# Nanobody mutations against a ubiquitin-like domain

The target is a ubiquitin-like domain-containing protein from sordariomyceta.

Target sequence: MLIKVRTLTGKEIELDVEADNKIERVKEKVEEKEGIPPVQQRLIYGGKQMADDKLVQDYDLEPGATLHLVLALRGGI

Starting nanobody, numbered sequentially: ELQLVESGGGLVQAGGSLTVSCAASGFISNVLVMGWSRQAPGKERELVAAIHDDGSIYYADTVKGRFTISRDNAKNTLYLQMNSLKPEDTAMYYCAKLILRRGRIYDYWGQGTQVTVSG

Modelled complex:
Amino acid sequence: MLIKVRTLTGKEIELDVEADNKIERVKEKVEEKEGIPPVQQRLIYGGKQMADDKLVQDYDLEPGATLHLVLALRGGI
Amino acid sequence: ELQLVESGGGLVQAGGSLTVSCAASGFISNVLVMGWSRQAPGKERELVAAIHDDGSIYYADTVKGRFTISRDNAKNTLYLQMNSLKPEDTAMYYCAKLILRRGRIYDYWGQGTQVTVSG
Repeated sequence: MLIKVRTLTGKEIELDVEADNKIERVKEKVEEKEGIPPVQQRLIYGGKQMADDKLVQDYDLEPGATLHLVLALRGGI
Repeated sequence: ELQLVESGGGLVQAGGSLTVSCAASGFISNVLVMGWSRQAPGKERELVAAIHDDGSIYYADTVKGRFTISRDNAKNTLYLQMNSLKPEDTAMYYCAKLILRRGRIYDYWGQGTQVTVSG
């Protein structure tokens, strides 16, 4: 399933994800393309931050869905 | 239609300080994330800092310890305090906001404000 990840810089990247992928795995795919460590990533869909231990199917993503990638510091924020 | 307007840019000597701000024209509610990015000549735009609705903050490694992002919810304004400026900080600085409205996410950007660090 192809989805889009849009950043606060206006960049969009396309990811191929499976319904049974954990969000942790989706963040790894973002790292492969952008070099951003998963621990700094927040993925937002439907107004909610996506949880690492949930599955793609838990968020009812449709093909062509847009996730918003934002960055946060792990250690205090 | 919502517009973001950056201001406060200018020319400053290395080692100096500058604050840029971002105001919104129009009504804003349910702001999820606000951030600053910058684009130096010949480079791609990079995320500099972000502040989330839960108070979490991100800073790029190149600015951590020198820049402070903050917001004034009463004025609906986003700030970036830049201290110990270096020539490498010269760039057009853009603000962005991510807004939730009726179950949909909208992203907005401003036109930018130029920061030039000489020295």

All structures and binding effects described here, however plausible, are computed predictions rather than measurements.

## CDR2 and CDR1

The first mutant, Y59R in CDR2, ranks about the same as the starting nanobody. The binder's Tyr59 only grazes target Leu73, and arginine finds no lasting partner, so there seems little to lose. The template, meaning the best design so far and the parent of each new mutant, stays unchanged.

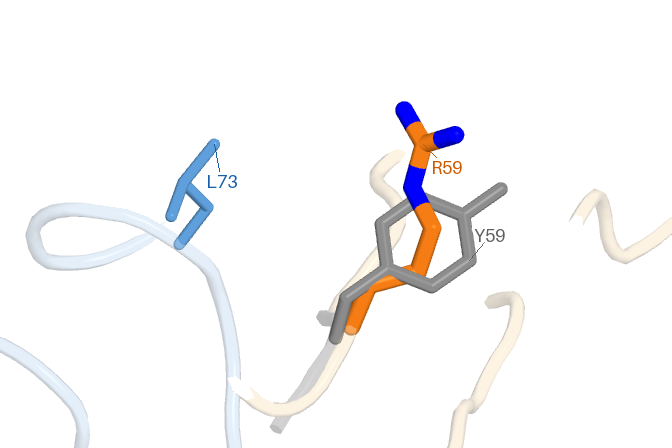
Y59R beside target Leu73, with the old side chain in gray, the new one in orange and the target in blue. In every panel, a dashed line is a polar contact in that particular model; the discussion ignores those that don't recur across predictions.

H52F, also in CDR2, has a negative predicted effect. His52 hydrogen-bonds to target Arg42 and the backbone of Leu71 while resting against Arg42, Val70 and Ala72. The mutant cannot be placed reliably on the target. Phenylalanine keeps a flat ring but lacks histidine's nitrogens, suggesting that shape alone is insufficient here.

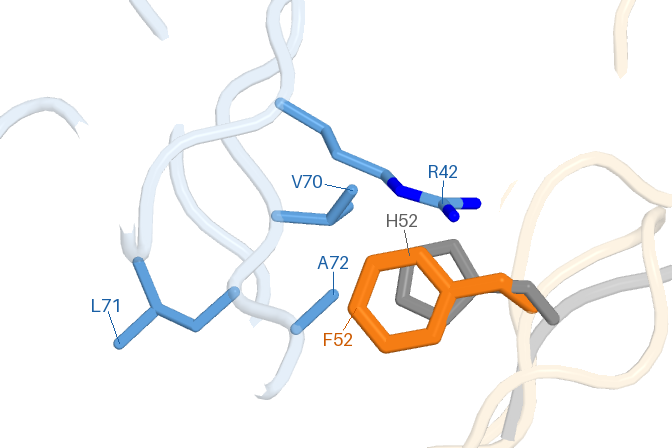
H52F, laid onto the template's pose, with target Arg42, Val70, Leu71 and Ala72.

With L32I in CDR1, computed binding holds roughly level. Both isomers brush target Ile44 and Gly47, so this light contact appears to tolerate different branching. Elsewhere, the binder's Trp109 stops packing against target Leu8 without evident cost. The template keeps Leu32.

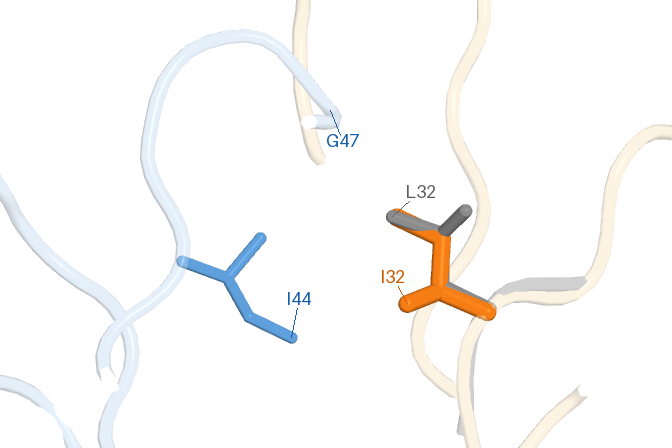
L32I near target Ile44 and Gly47.

The predicted effect of D54E in CDR2 is neutral. Glutamate preserves aspartate's salt bridge to target Arg42 despite its extra methylene, although binder Trp109 loses its hydrogen bond to the backbone of target Leu8. Either acid seems able to reach the arginine, and Asp54 stays.

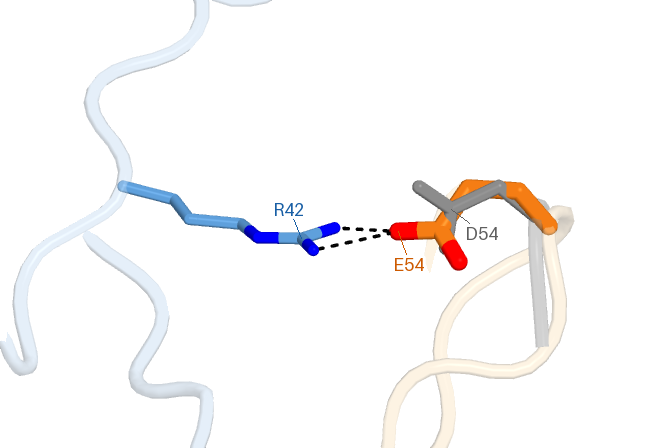
D54E beside target Arg42.

H52Q ranks worse than the template. Glutamine could in principle replace histidine's hydrogen bonds to target Arg42 and Leu71, but no dependable bound arrangement emerges. Since neither a nonpolar ring nor a flexible amide substitutes for it, His52 probably contributes by holding polar atoms within a compact, rigid ring.

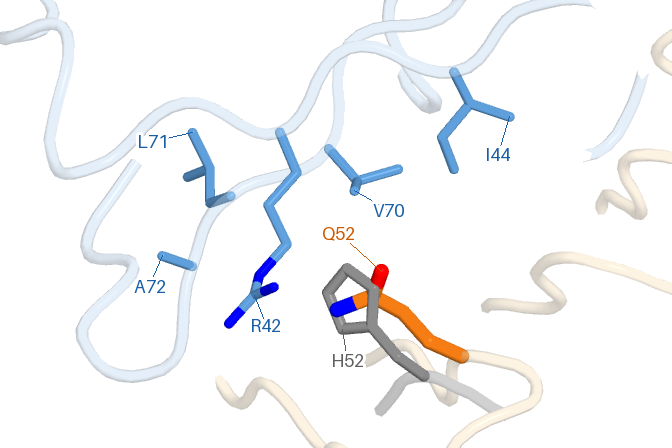
H52Q among target Arg42, Ile44, Val70, Leu71 and Ala72.

## Along the target's C-terminal stretch

Computed binding goes down with Y58D. In the template, this CDR2 tyrosine lies against target Leu71 and Ala72, while the mutant's placement is too uncertain to assign contacts. A short, charged side chain is plausibly a poor cover for these nonpolar residues.

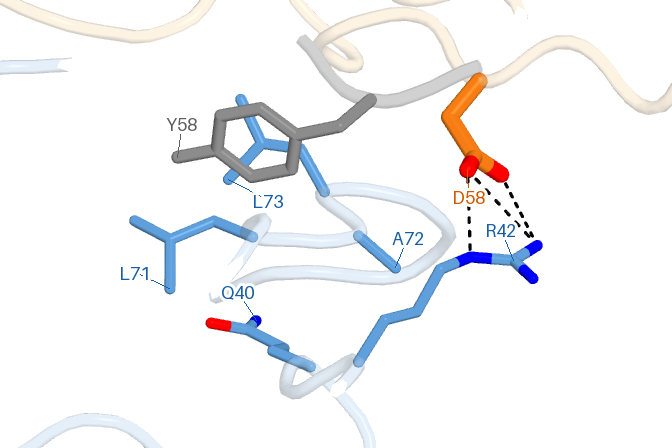
Y58D with target Gln40, Arg42, Leu71, Ala72 and Leu73.

For Y58N, the predicted effect is also negative, and the complex is again poorly defined. Asparagine is about the size of aspartate but neutral, so charge alone cannot explain both results. Losing the ring's broad contact with target Leu71 and Ala72 is the likelier common cause.

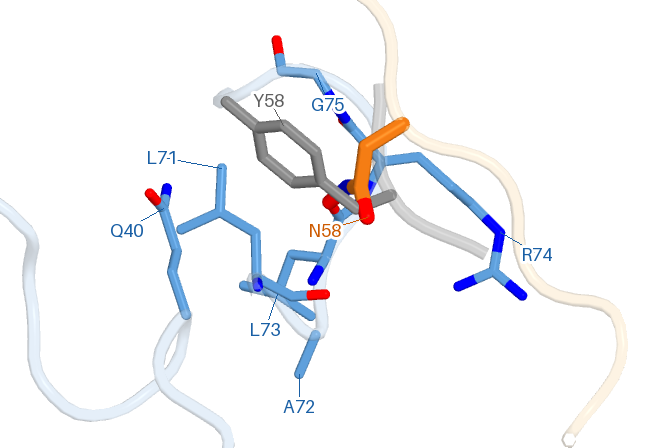
Y58N near target Gln40 and the stretch from Leu71 to Gly75.

Next door, I57L ranks better and becomes the template. Both isoleucine and leucine make a backbone-to-backbone hydrogen bond with target Leu73, an interaction that does not directly involve the side chain. The contacts do not explain the gain.

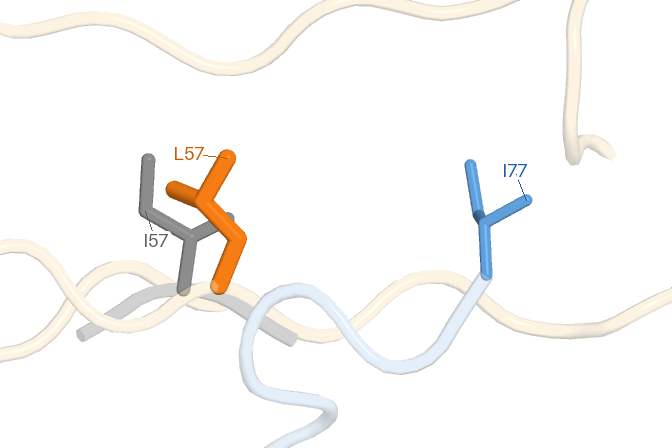
I57L with target Ile77.

Adding Y59W sends computed binding up. Where tyrosine only skims target Leu73, tryptophan packs against it. The larger indole probably reaches a nonpolar surface that neither tyrosine nor the earlier arginine covers well. The template now carries I57L and Y59W.

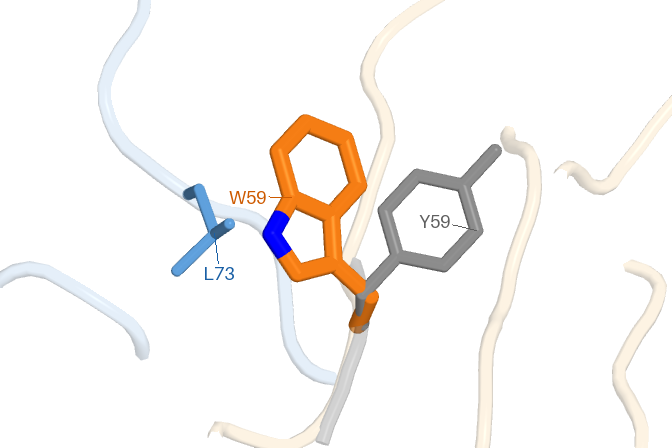
Y59W beside target Leu73.

## Around target Arg42 and the Ile44 patch

D54N has a strongly negative predicted effect. The binder's salt bridge with target Arg42 gives way to a glancing contact. Asparagine keeps aspartate's size without its charge, whereas the tolerated glutamate keeps the charge and changes the size. Together, the two mutants point to negative charge as the property that matters.

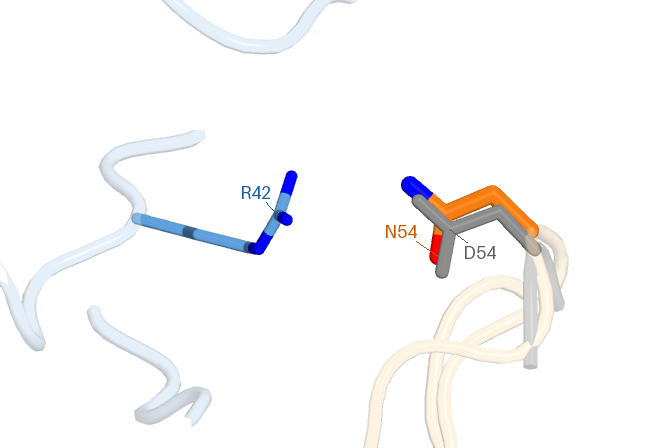
D54N beside target Arg42.

In CDR3, R101G leaves computed binding about where it was. Neither arginine nor glycine holds a persistent contact with the target, which may be why so drastic a chemical change matters so little. The mutation is not carried forward.

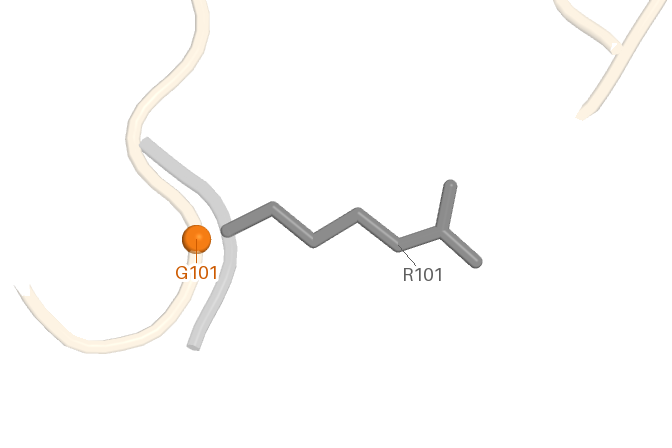
R101G, with no target residue close enough to be drawn.

L98I, in the same loop, ranks far worse. Leu98 rests against target His68, and isoleucine keeps that contact while adding one with target Leu8. The contacts therefore do not account for the drop. Branching closer to the backbone might strain the loop, but that is conjecture.

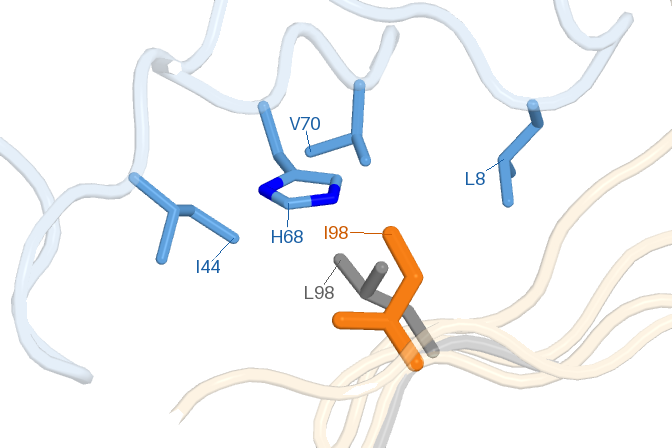
L98I among target Leu8, Ile44, His68 and Val70.

With L32G, computed binding goes down sharply. Leu32 touches target Ile44 and Gly47 only lightly, yet without its side chain the nanobody has no convincing modelled position. Because isoleucine is tolerated, nonpolar bulk here may help hold CDR1 in shape, while glycine would leave a gap and loosen the backbone.

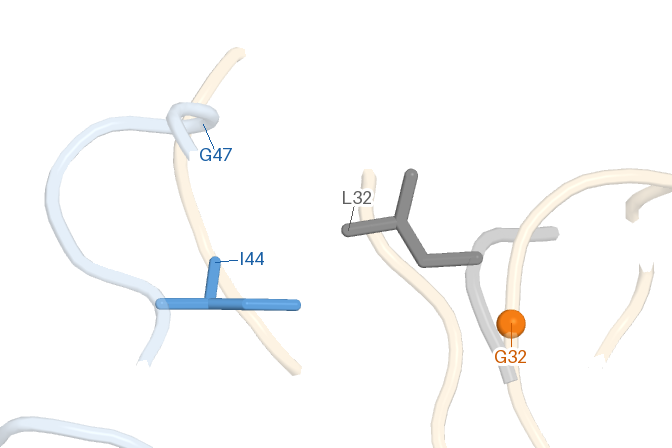
L32G near target Ile44 and Gly47.

## Around target His68 and Leu71

The predicted effect of D107W in CDR3 is negative. Asp107 lies against target Arg6 and forms a salt bridge with it. Tryptophan spreads over target Arg6, Thr7, Leu8 and His68 and hydrogen-bonds to His68, but the salt bridge disappears, as does the packing of binder Leu98 against that histidine. The wider contact apparently does not repay those losses.

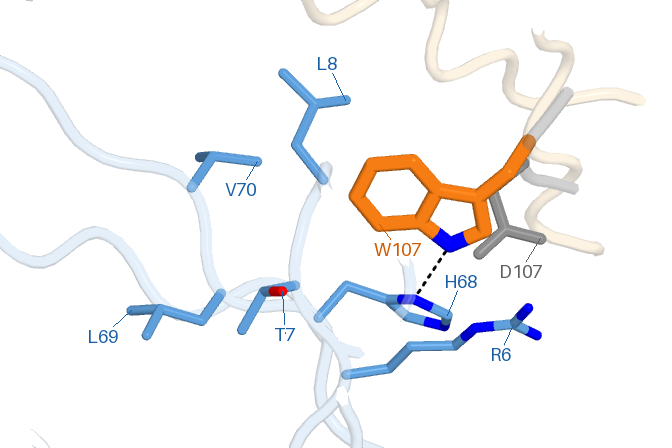
D107W with target Arg6, Thr7, Leu8, His68, Leu69 and Val70.

Back in CDR2, Y58M ranks far worse. In the current template, Tyr58 lies across target Leu71, Ala72 and Leu73, whereas the mutant yields no trustworthy complex. Alongside the aspartate and asparagine mutants, this suggests that hydrophobicity is not enough, and that tyrosine's broad, rigid ring suits this surface.

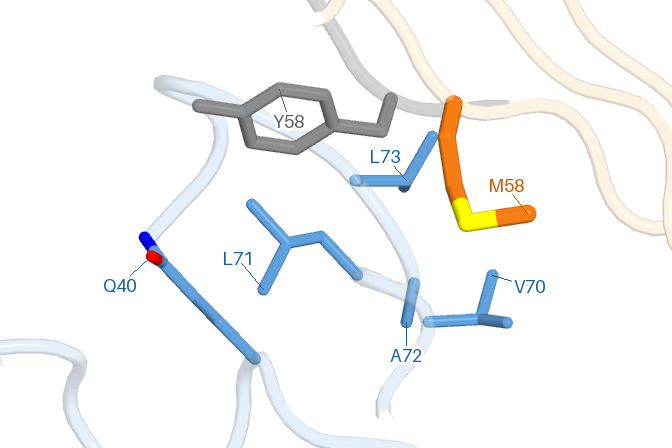
Y58M near target Gln40 and the stretch from Val70 to Leu73.

I105D in CDR3 has a strongly positive predicted effect and joins the template. Isoleucine packs against target Ile44, Gly47 and His68. Aspartate hydrogen-bonds to the backbone of target Gly46 and Gly47 and sits against Gly46 and His68. Glycine leaves the backbone accessible, so this loop probably offers amide groups that a carboxylate can use and a hydrocarbon cannot.

Other contacts shift too, and may contribute. Binder Leu32 now packs against target Gly47, binder Leu98 against target Ile44, and binder Asp107 against target His68, while binder Trp109 gives up its packing with target Leu8.

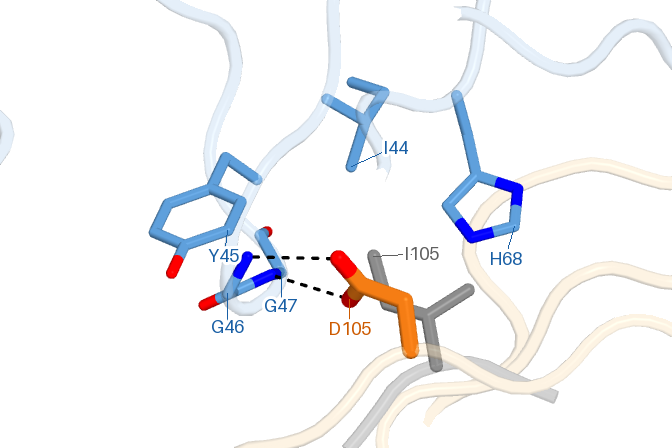
I105D with target Ile44, Tyr45, Gly46, Gly47 and His68.

## The whole interface

The best design combines I57L, Y59W and I105D. It ranks far better than the starting nanobody, and its interface is predicted with confidence.

Final sequence: ELQLVESGGGLVQAGGSLTVSCAASGFISNVLVMGWSRQAPGKERELVAAIHDDGSLYWADTVKGRFTISRDNAKNTLYLQMNSLKPEDTAMYYCAKLILRRGRDYDYWGQGTQVTVSG

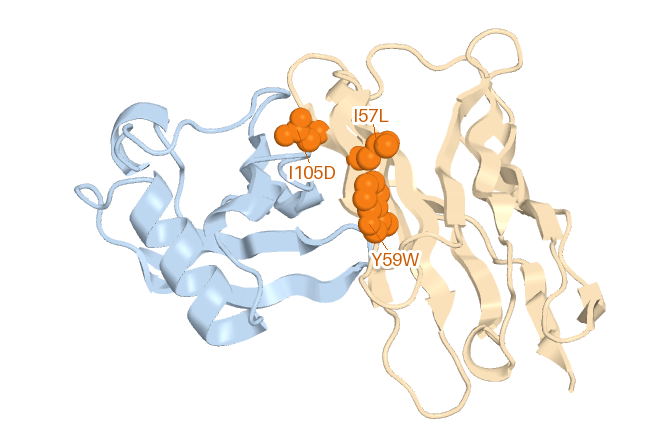
The final complex, with the target in pale blue, the binder in pale orange and the side chains that differ from the start as orange spheres.

The predictions favor a binder that covers the target's nonpolar face and places acidic groups at specific polar sites around it. Binder position 54 needs a carboxylate for target Arg42, from either aspartate or glutamate. Aspartate is also preferred at 107, opposite target Arg6, and at 105, opposite the Gly46–Gly47 backbone.

Along the target's C-terminal stretch, the favored CDR2 has histidine at 52 for both packing and hydrogen bonds, leucine at 57, tyrosine at 58 against target Leu71 and Leu73, and tryptophan at 59 to reach Leu73. Near target Ile44, the binder does best with leucine at 98 and a bulky aliphatic residue at 32. Its Val33, Arg45, Leu47, Ser56, Leu100 and Trp109 also contact the target, but no mutant tests them, while position 101 appears to contribute little.

The predictions argue against neutralizing position 54, replacing His52 or Tyr58, stripping the side chain from position 32, or swapping Leu98 for isoleucine. They also caution against trading the Asp107 salt bridge for bulk, since touching more of this target does not reliably raise computed binding.